Target, an HNH endonuclease from Lewinellaceae (possibly a single domain): MSKTYIPQILRRQIRAAAGECCEYCLVPEAVAFASFHIDHIISEKQGGATSYPNLALACRPCNISKGASIVAYSGEWDEFTRLYHPRQDRWADHFELLESGLIKPLSRIAYGTLKIMGINDDARVTERGSLLERGIIVM

Starting binder: NEKEIELKKLKKRLEAYKELFVQAKIQLKILIGEYADMMKNEETSDEELDEAQDDVLIAIEKIARISKIIKKLEKQIKELQ

The two are predicted to dock like this:
């Protein structure tokens, strides 16, 4: 549980920067029953600051799955990578959203991030595919 | 033809946002009730109250954004007919 209160003005700055969408999986906050969380990109347990460069908007599944993690292991390459960083990386350099709702990794960092965060779990792919067909997510 | 395809896409999108509008109003009602309950509970921290208030405000803003999208879609549909 976070020890550091995040002021309302900072929370609103992050939401605006994120376009009110999860910065990992692109799901809009508008479709969620509960408000998304302002997430430490580098967790406080790992020494991350509570400041704009280290905060991101995340849906609940991404937030829970990420937890305090800052690295992923990929058995395919016997490799550790850092996770995608919403404030430092460009989403389009690492991911491609397909019409099915699948998010294709374009880098090893993206591959590890998708696995750690369960972004391509069947239910989540199905949900994004439905949102794409209904025009709520626009490619 | 292209106009019919675009019109169908816009109408499907409009229907989806109308459903979101209904759900957003339900969400707001629930959040207002939860905030009111938390104000009565002496065990609720100031931080919890602030977060609950922010959730209400975010829900109000969500309804406003969805309403604007619906109006834009209705205008686009009217212009294609």
């Amino acid at each position: 549980m976070s020890k550091t209160y995040i002021p309302q003005i900072l929370r609103r700055q992050i939401r605006a920067a994120a376009g009110e969408c999860c910065e990992y999986c692109l799901v809009p906050e508008a479709v969620a029953f509960a408000s998304f969380h302002i997430d430490h990109i580098i967790s406080e347990k790992q020494g991350g600051a509570t400041s704009y460069p280290n905060l991101a908007l995340a849906c609940r599944p991404c937030n829970i799955s990420k937890g305090a993690s800052i690295v992923a292991y990929s058995g395919e390459w016997d490799e550790f990578t850092r996770l995608y960083h919403p404030r430092q990386d460009r989403w389009a350099d690492h991911f491609e959203l397909l019409e099915s709702g699948l998010i294709k990794p374009l880098s090893r960092i993206a591959y590890g991030t998708l696995k750690i965060m369960g972004i391509n779990d069947d239910a989540r792919v199905t949900e994004r595919g439905s949102l794409l067909e209904r025009g709520i997510i626009v490619m | 033809n292209e106009k019919e395809i675009e019109l169908k896409k816009l109408k499907k999108r409009l229907e989806a946002y109308k459903e979101l509008f209904v759900q957003a109003k339900i969400q707001l009602k629930i959040l207002i009730g939860e905030y009111a309950d938390m104000m009565k509970n002496e065990e609720t921290s100031d931080e919890e109250l602030d977060e609950a208030q922010d959730d209400v405000l975010i829900a109000i803003e969500k309804i406003a954004r969805i309403s604007k999208i619906i109006k834009k879609l209705e205008k686009q549909i009217k212009e294609l007919q």

The binder's first helix lies against target residues V31, F33 and E133 to I136. Its second helix faces target Y5, Q8, R11, R12, R15, E20 and the stretch from A30 to S35. All structures and binding changes here come from computation, not experiment.

## Design 1

Binder A16 rests against target R134 and I136, while I30, E47 and R65 touch target F33, Y5 and E20, respectively. What do A16W, I30V, E47V and R65N do?

Predicted binding is far weaker, and no reliable complex emerges. Tryptophan may be too bulky for position 16, though any of these mutations could contribute.

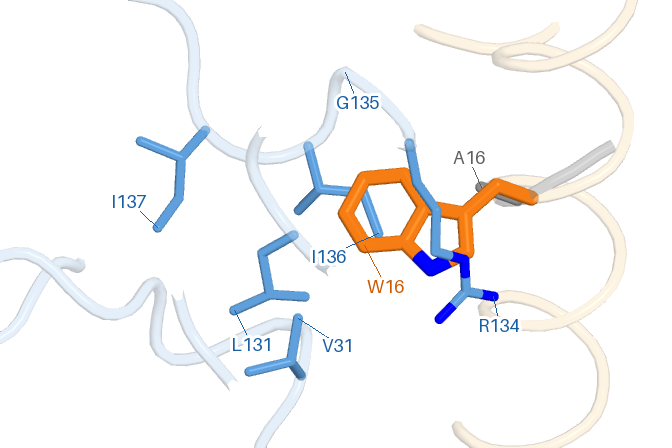
A16W overlaid on the starting pose near target R134 and I136, with the old side chain gray, the new orange and the target blue. Only one of the repeated predictions is pictured each time, with dashes for its possible hydrogen bonds; a bond that most other predictions lack is treated as absent in the text.

## Design 2

Binder K12 forms a salt bridge with target E133, and I26 has no lasting contact. How do K12I and I26A fare?

The predicted effect is negative, with the binding geometry uncertain. Isoleucine cannot keep the salt bridge and alanine offers less nonpolar surface, but their effects cannot be separated.

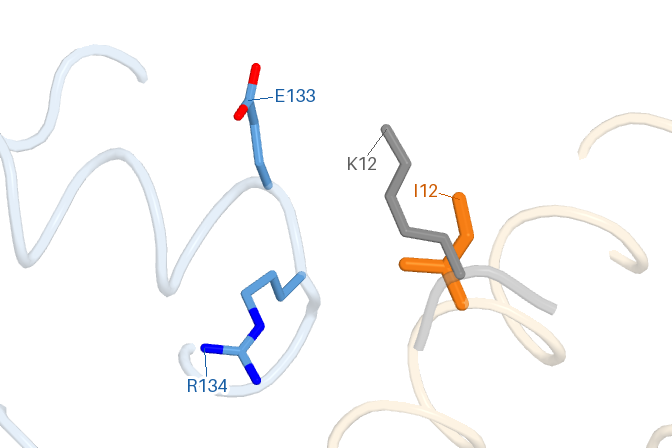
K12I beside target E133 and R134.

## Design 3

Binder R13 and K62 hydrogen-bond to the target backbone at G135 and A32. E19 pairs with target R134, and L20 meets V31 and I136. What follows from R13H, E19Y, L20M and K62Y?

This is a much poorer predicted binder, with no dependable pose. Replacing three charged side chains may strip away polar anchors on both helices.

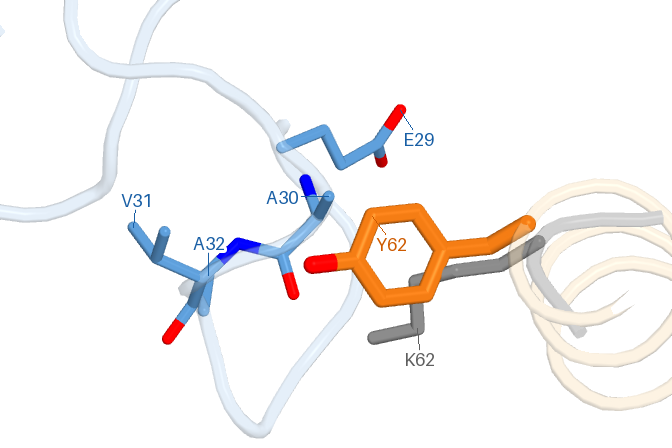
K62Y overlaid on the starting pose near target E29 to A32.

## Design 4

Binder D54 bridges to target R11 and R12. What if D54A joins K12D, R13K and E47N, at the contacts with target E133, G135 and Y5?

Predicted affinity is far lower, and the binder's placement is unclear. Electrostatics is a plausible cause: alanine cannot pair with arginine, and D12 would face the acidic E133.

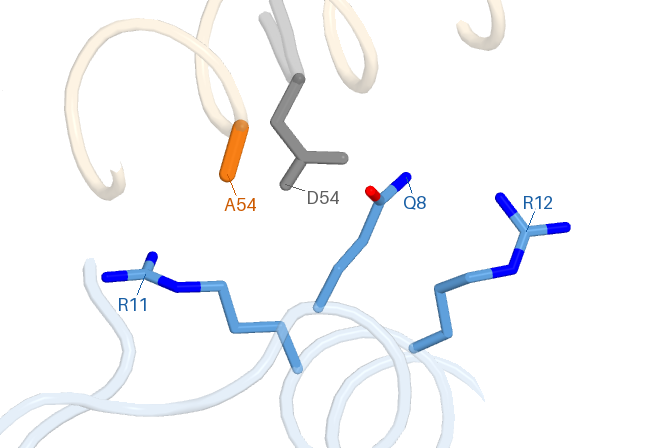
D54A beside target Q8, R11 and R12.

## Design 5

Binder Q27 hydrogen-bonds to the backbone of target F33. How does Q27K fare with K12E, R13E and L20R, which alter the residues facing target E133, G135 and V31/I136?

The predicted effect is strongly negative, without a trustworthy complex. E12 may repel target E133, and R20 would push a charge into a nonpolar patch.

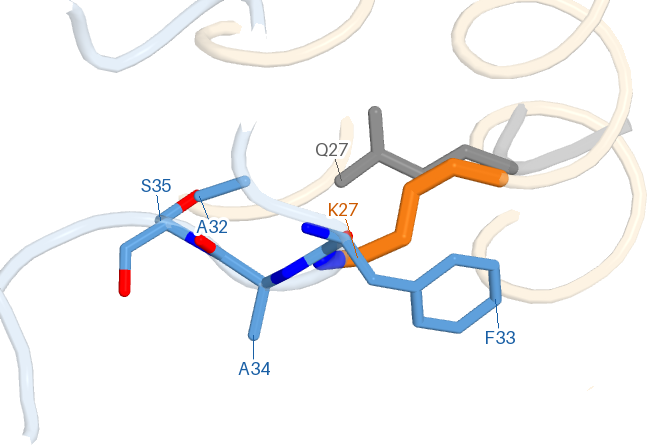
Q27K overlaid on the starting pose near target A32 to S35.

## Design 6

Binder E47 lies against target Y5, and D55 hydrogen-bonds to target S35. What do E47L and D55E change?

Predicted binding is weaker, and the pose is unresolved. D55E merely lengthens an acid, whereas E47L removes one near an arginine-rich surface and so may matter more.

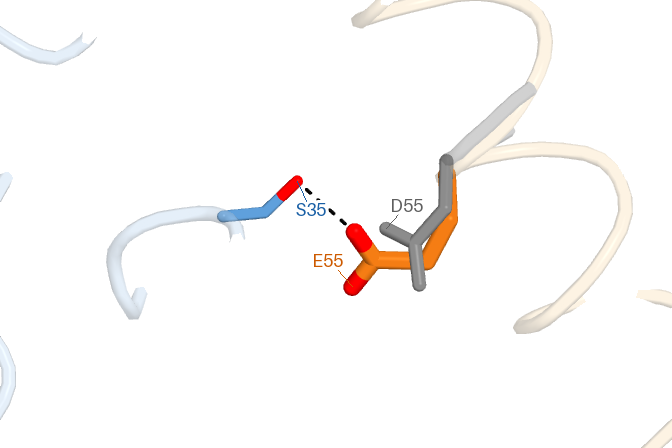
D55E beside target S35.

## Design 7

Binder D50 hydrogen-bonds to target Y5 and pairs with R11, while L57 only grazes target Q8 and R12. What comes of D50A and L57M?

The result is a poorer predicted binder with no convincing placement. Alanine can supply neither polar interaction, making D50A the likelier cause.

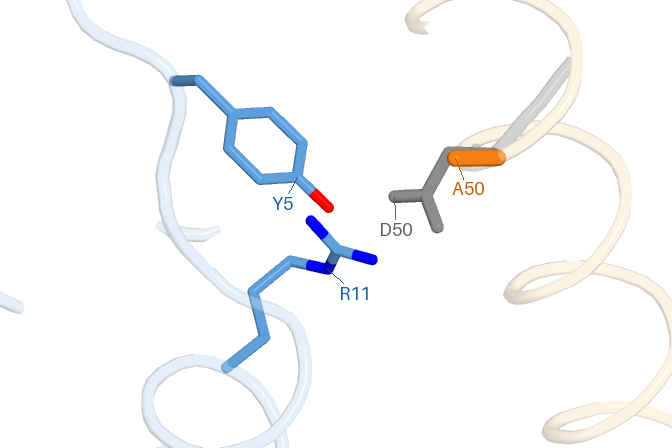
D50A overlaid on the starting pose near target Y5 and R11.

## Design 8

Binder K12 and Q27 still engage target E133 and F33, while Q23 and K68 lack stable contacts. What about K12I, Q23M, Q27W and K68A?

Predicted affinity is higher, and this becomes the current lead. I12 leans on target R134, and M23, W27 and the unchanged I26 gather around target F33, with W27 also reaching A34. Covering that aromatic ring may outweigh binder L20's lost contact with I136. K12I also appears in design 2, so its companions seem to matter.

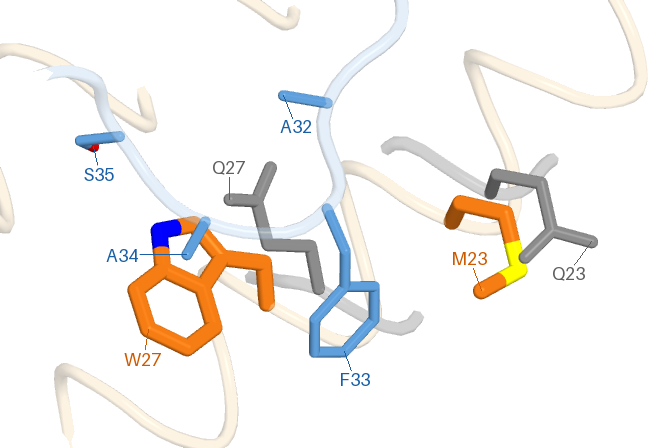
Q27W and Q23M beside target A32 to S35.

## Design 9

Binder Y17 touches target I136, W27 covers F33 and A34, and E42 and L73 have no regular target partner. How do Y17F, W27Q, E42P and L73V affect the current lead?

Predicted binding is stronger, so all four carry forward. F17 keeps the I136 contact and binder L20 regains it, perhaps because phenylalanine suits this nonpolar spot. The restored Q27 just brushes F33, suggesting that tryptophan is dispensable.

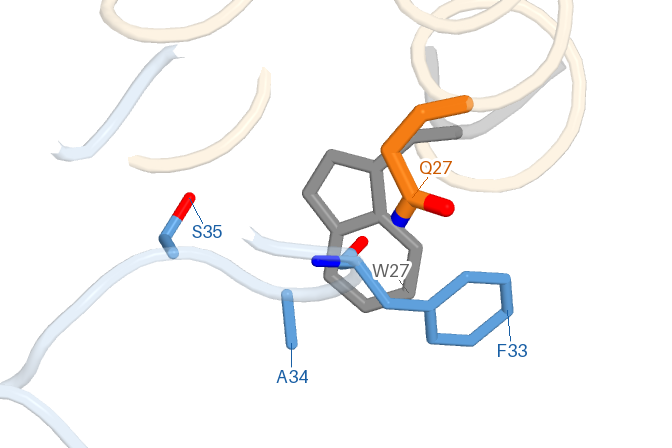
W27Q beside target F33, A34 and S35.

## Design 10

Binder E47 touches target Y5, and R65 meets E20 while lying near the like-charged R15. What is the effect of E47S and R65Y?

The predicted effect is negative. Y65 reaches target A30, but S47 and binder E51 both lose Y5, and D54 loses Q8 and its bridge to R12. Weaker anchoring of the second helix probably outweighs any relief of repulsion.

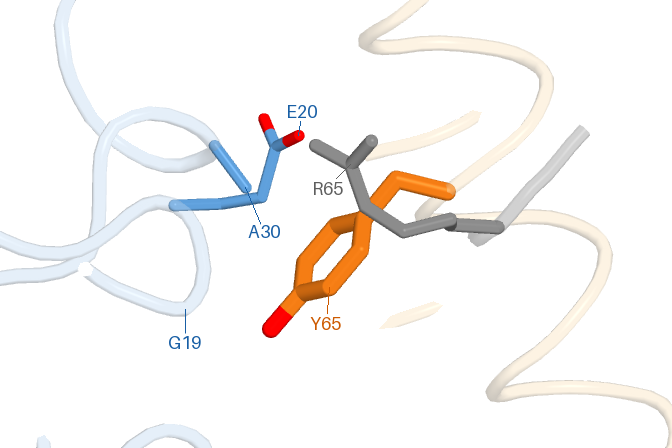
R65Y near target E20 and A30.

## Design 11

In the current lead, K18, A24, I30 and D55 make no persistent target contacts. What do K18Q, A24S, I30L and D55E bring?

Predicted affinity is essentially unchanged, and the current lead stays. L30 reaches target F33 and E55 hydrogen-bonds to S35, so added contacts need not bring a net gain. Tolerance of D55E here casts more suspicion on E47L in design 6.

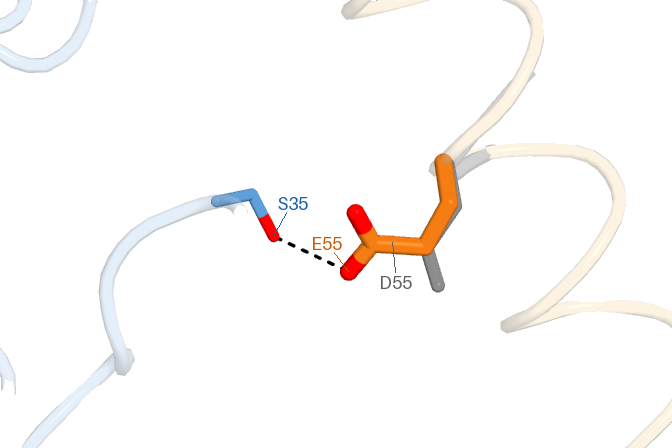
D55E next to target S35.

## Design 12

Binder D50 and E61 pair with target R11 and R12, E51 touches Y5, and R13 bonds to G135. How do R13K, D50Y, E51Y and E61K fare?

Predicted binding is much weaker. Both tyrosines touch target R11 and hydrogen-bond to the I6 backbone, but the salt bridges from positions 50 and 61 vanish, as does D54's to R12. K13 meets G135 without the hydrogen bond. Aromatic contacts apparently do not make up for these losses.

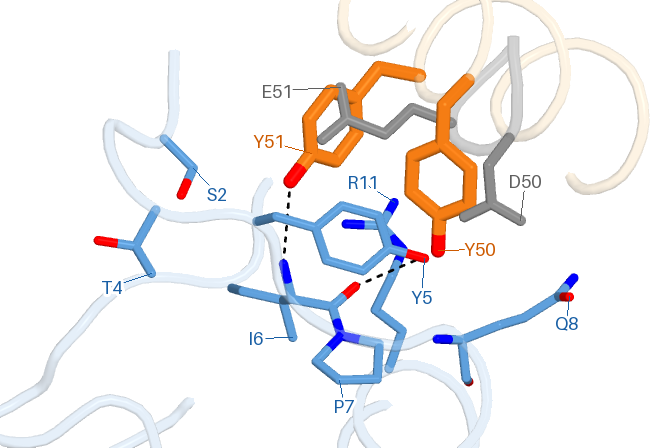
D50Y and E51Y near target Y5, I6, Q8 and R11.

## Design 13

Neither L31 nor K40 of the binder stays in touch with the target. What do L31V and K40A do?

They give a better predicted binder, which becomes the current lead. Neither new residue meets the target, yet binder D55 and I58 now engage S35, and K62 bonds to the E29 backbone. The helices may settle differently, though the contacts do not reveal why.

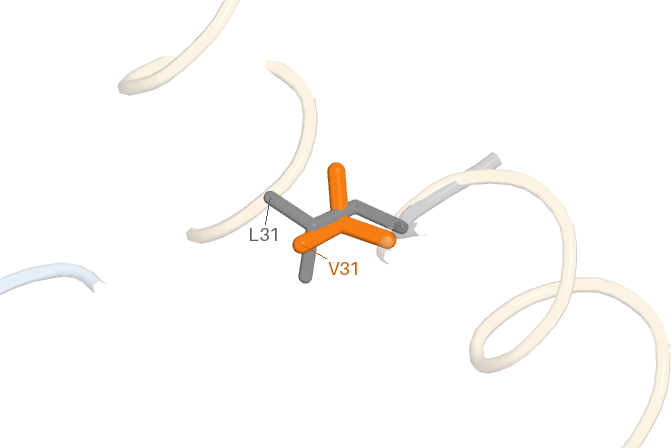
L31V, with no target residue near enough to draw.

## Design 14

Binder I12 and A16 adjoin target R134, D54 pairs with R11, and R65 touches E20. What results from I12E, A16F, D54N and R65H?

Predicted affinity is much lower, with no credible pose. Crowding at 16 and loss of the charge at 54 are both plausible causes, echoing designs 1 and 4.

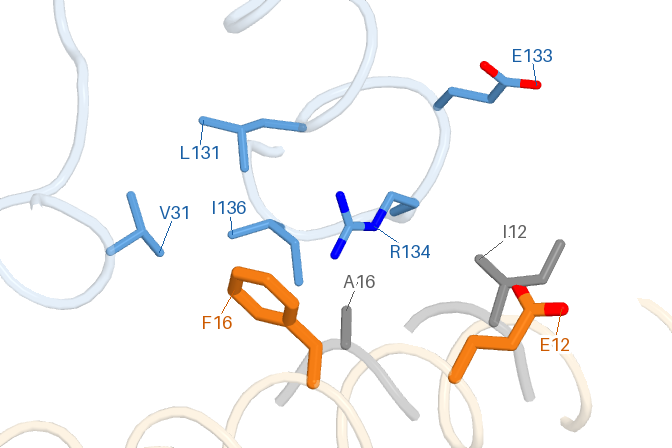
A16F and I12E near target E133, R134 and I136.

## Design 15

Binder L10 and the loop residue S45 lack consistent target contacts. What about L10A and S45T?

The predicted effect is about neutral, so neither is kept. Both positions remain out of contact, which probably explains their tolerance.

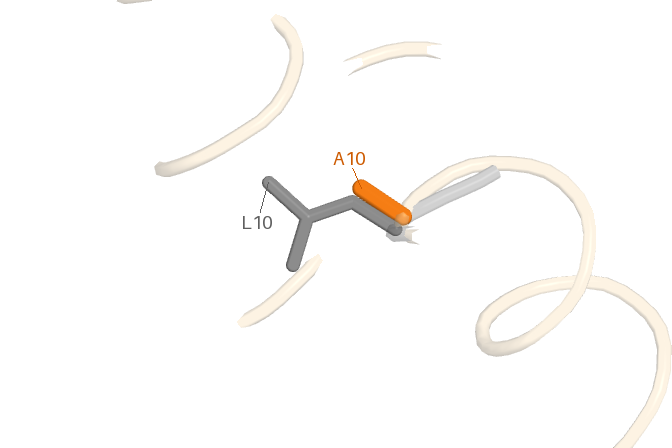
L10A, with no target residue within drawing range.

## Design 16

Binder I12, F17, E47 and E61 meet target R134, I136, Y5 and R12, respectively. How do I12Y, F17L, E47L and E61Q perform?

This is a far poorer predicted binder, and its pose is uncertain. Neutralizing two acids while reshaping the first helix's nonpolar face may loosen both ends of the site.

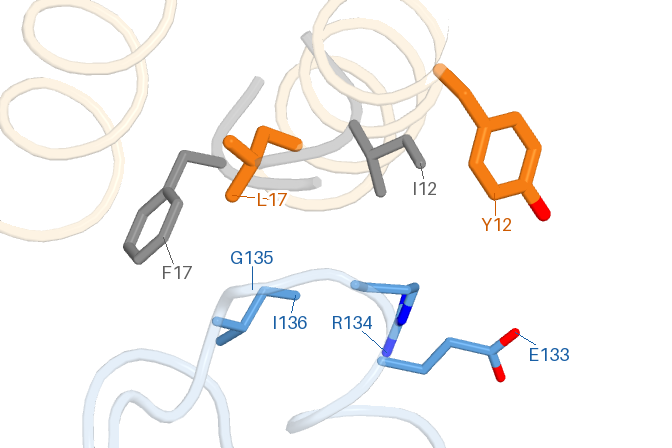
I12Y and F17L near target R134 and I136.

## What the target favors

Design 13 is the best overall and a far better predicted binder than the start. It carries K12I, Y17F, Q23M, L31V, K40A, E42P, K68A and L73V.

Its sequence: NEKEIELKKLKIRLEAFKELFVMAKIQLKIVIGEYADMMANPETSDEELDEAQDDVLIAIEKIARISAIIKKVEKQIKELQ

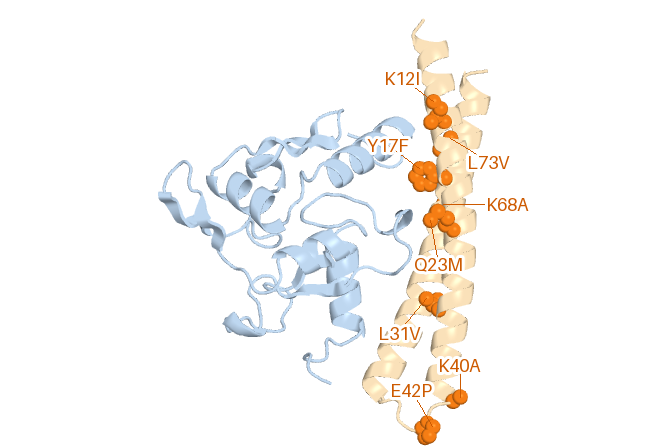
The final complex, with the target pale blue, the binder pale orange and the mutated side chains as orange spheres.

Because mutations come in groups, preferences at single positions are inferences. On the first helix, the predictions favor nonpolar I12, F17 and L20 around a small A16, covering target R134, I136 and V31, with M23 and Q27 against F33. Binder R13 hydrogen-bonds to the G135 backbone, and E19 pairs with R134.

On the second helix, they favor acids: D50, D54 and E61 for target R11 and R12, E47 beside Y5, and D55 at S35, where glutamate also seems acceptable. Binder I58 lies against R15, K62 bonds to the backbone at E29 and A32, and R65 meets E20.

The predictions argue against aromatic bulk at 16, acids at 12, a charge at 20, replacing R13, and giving up the acids at 47, 50, 54 or 61.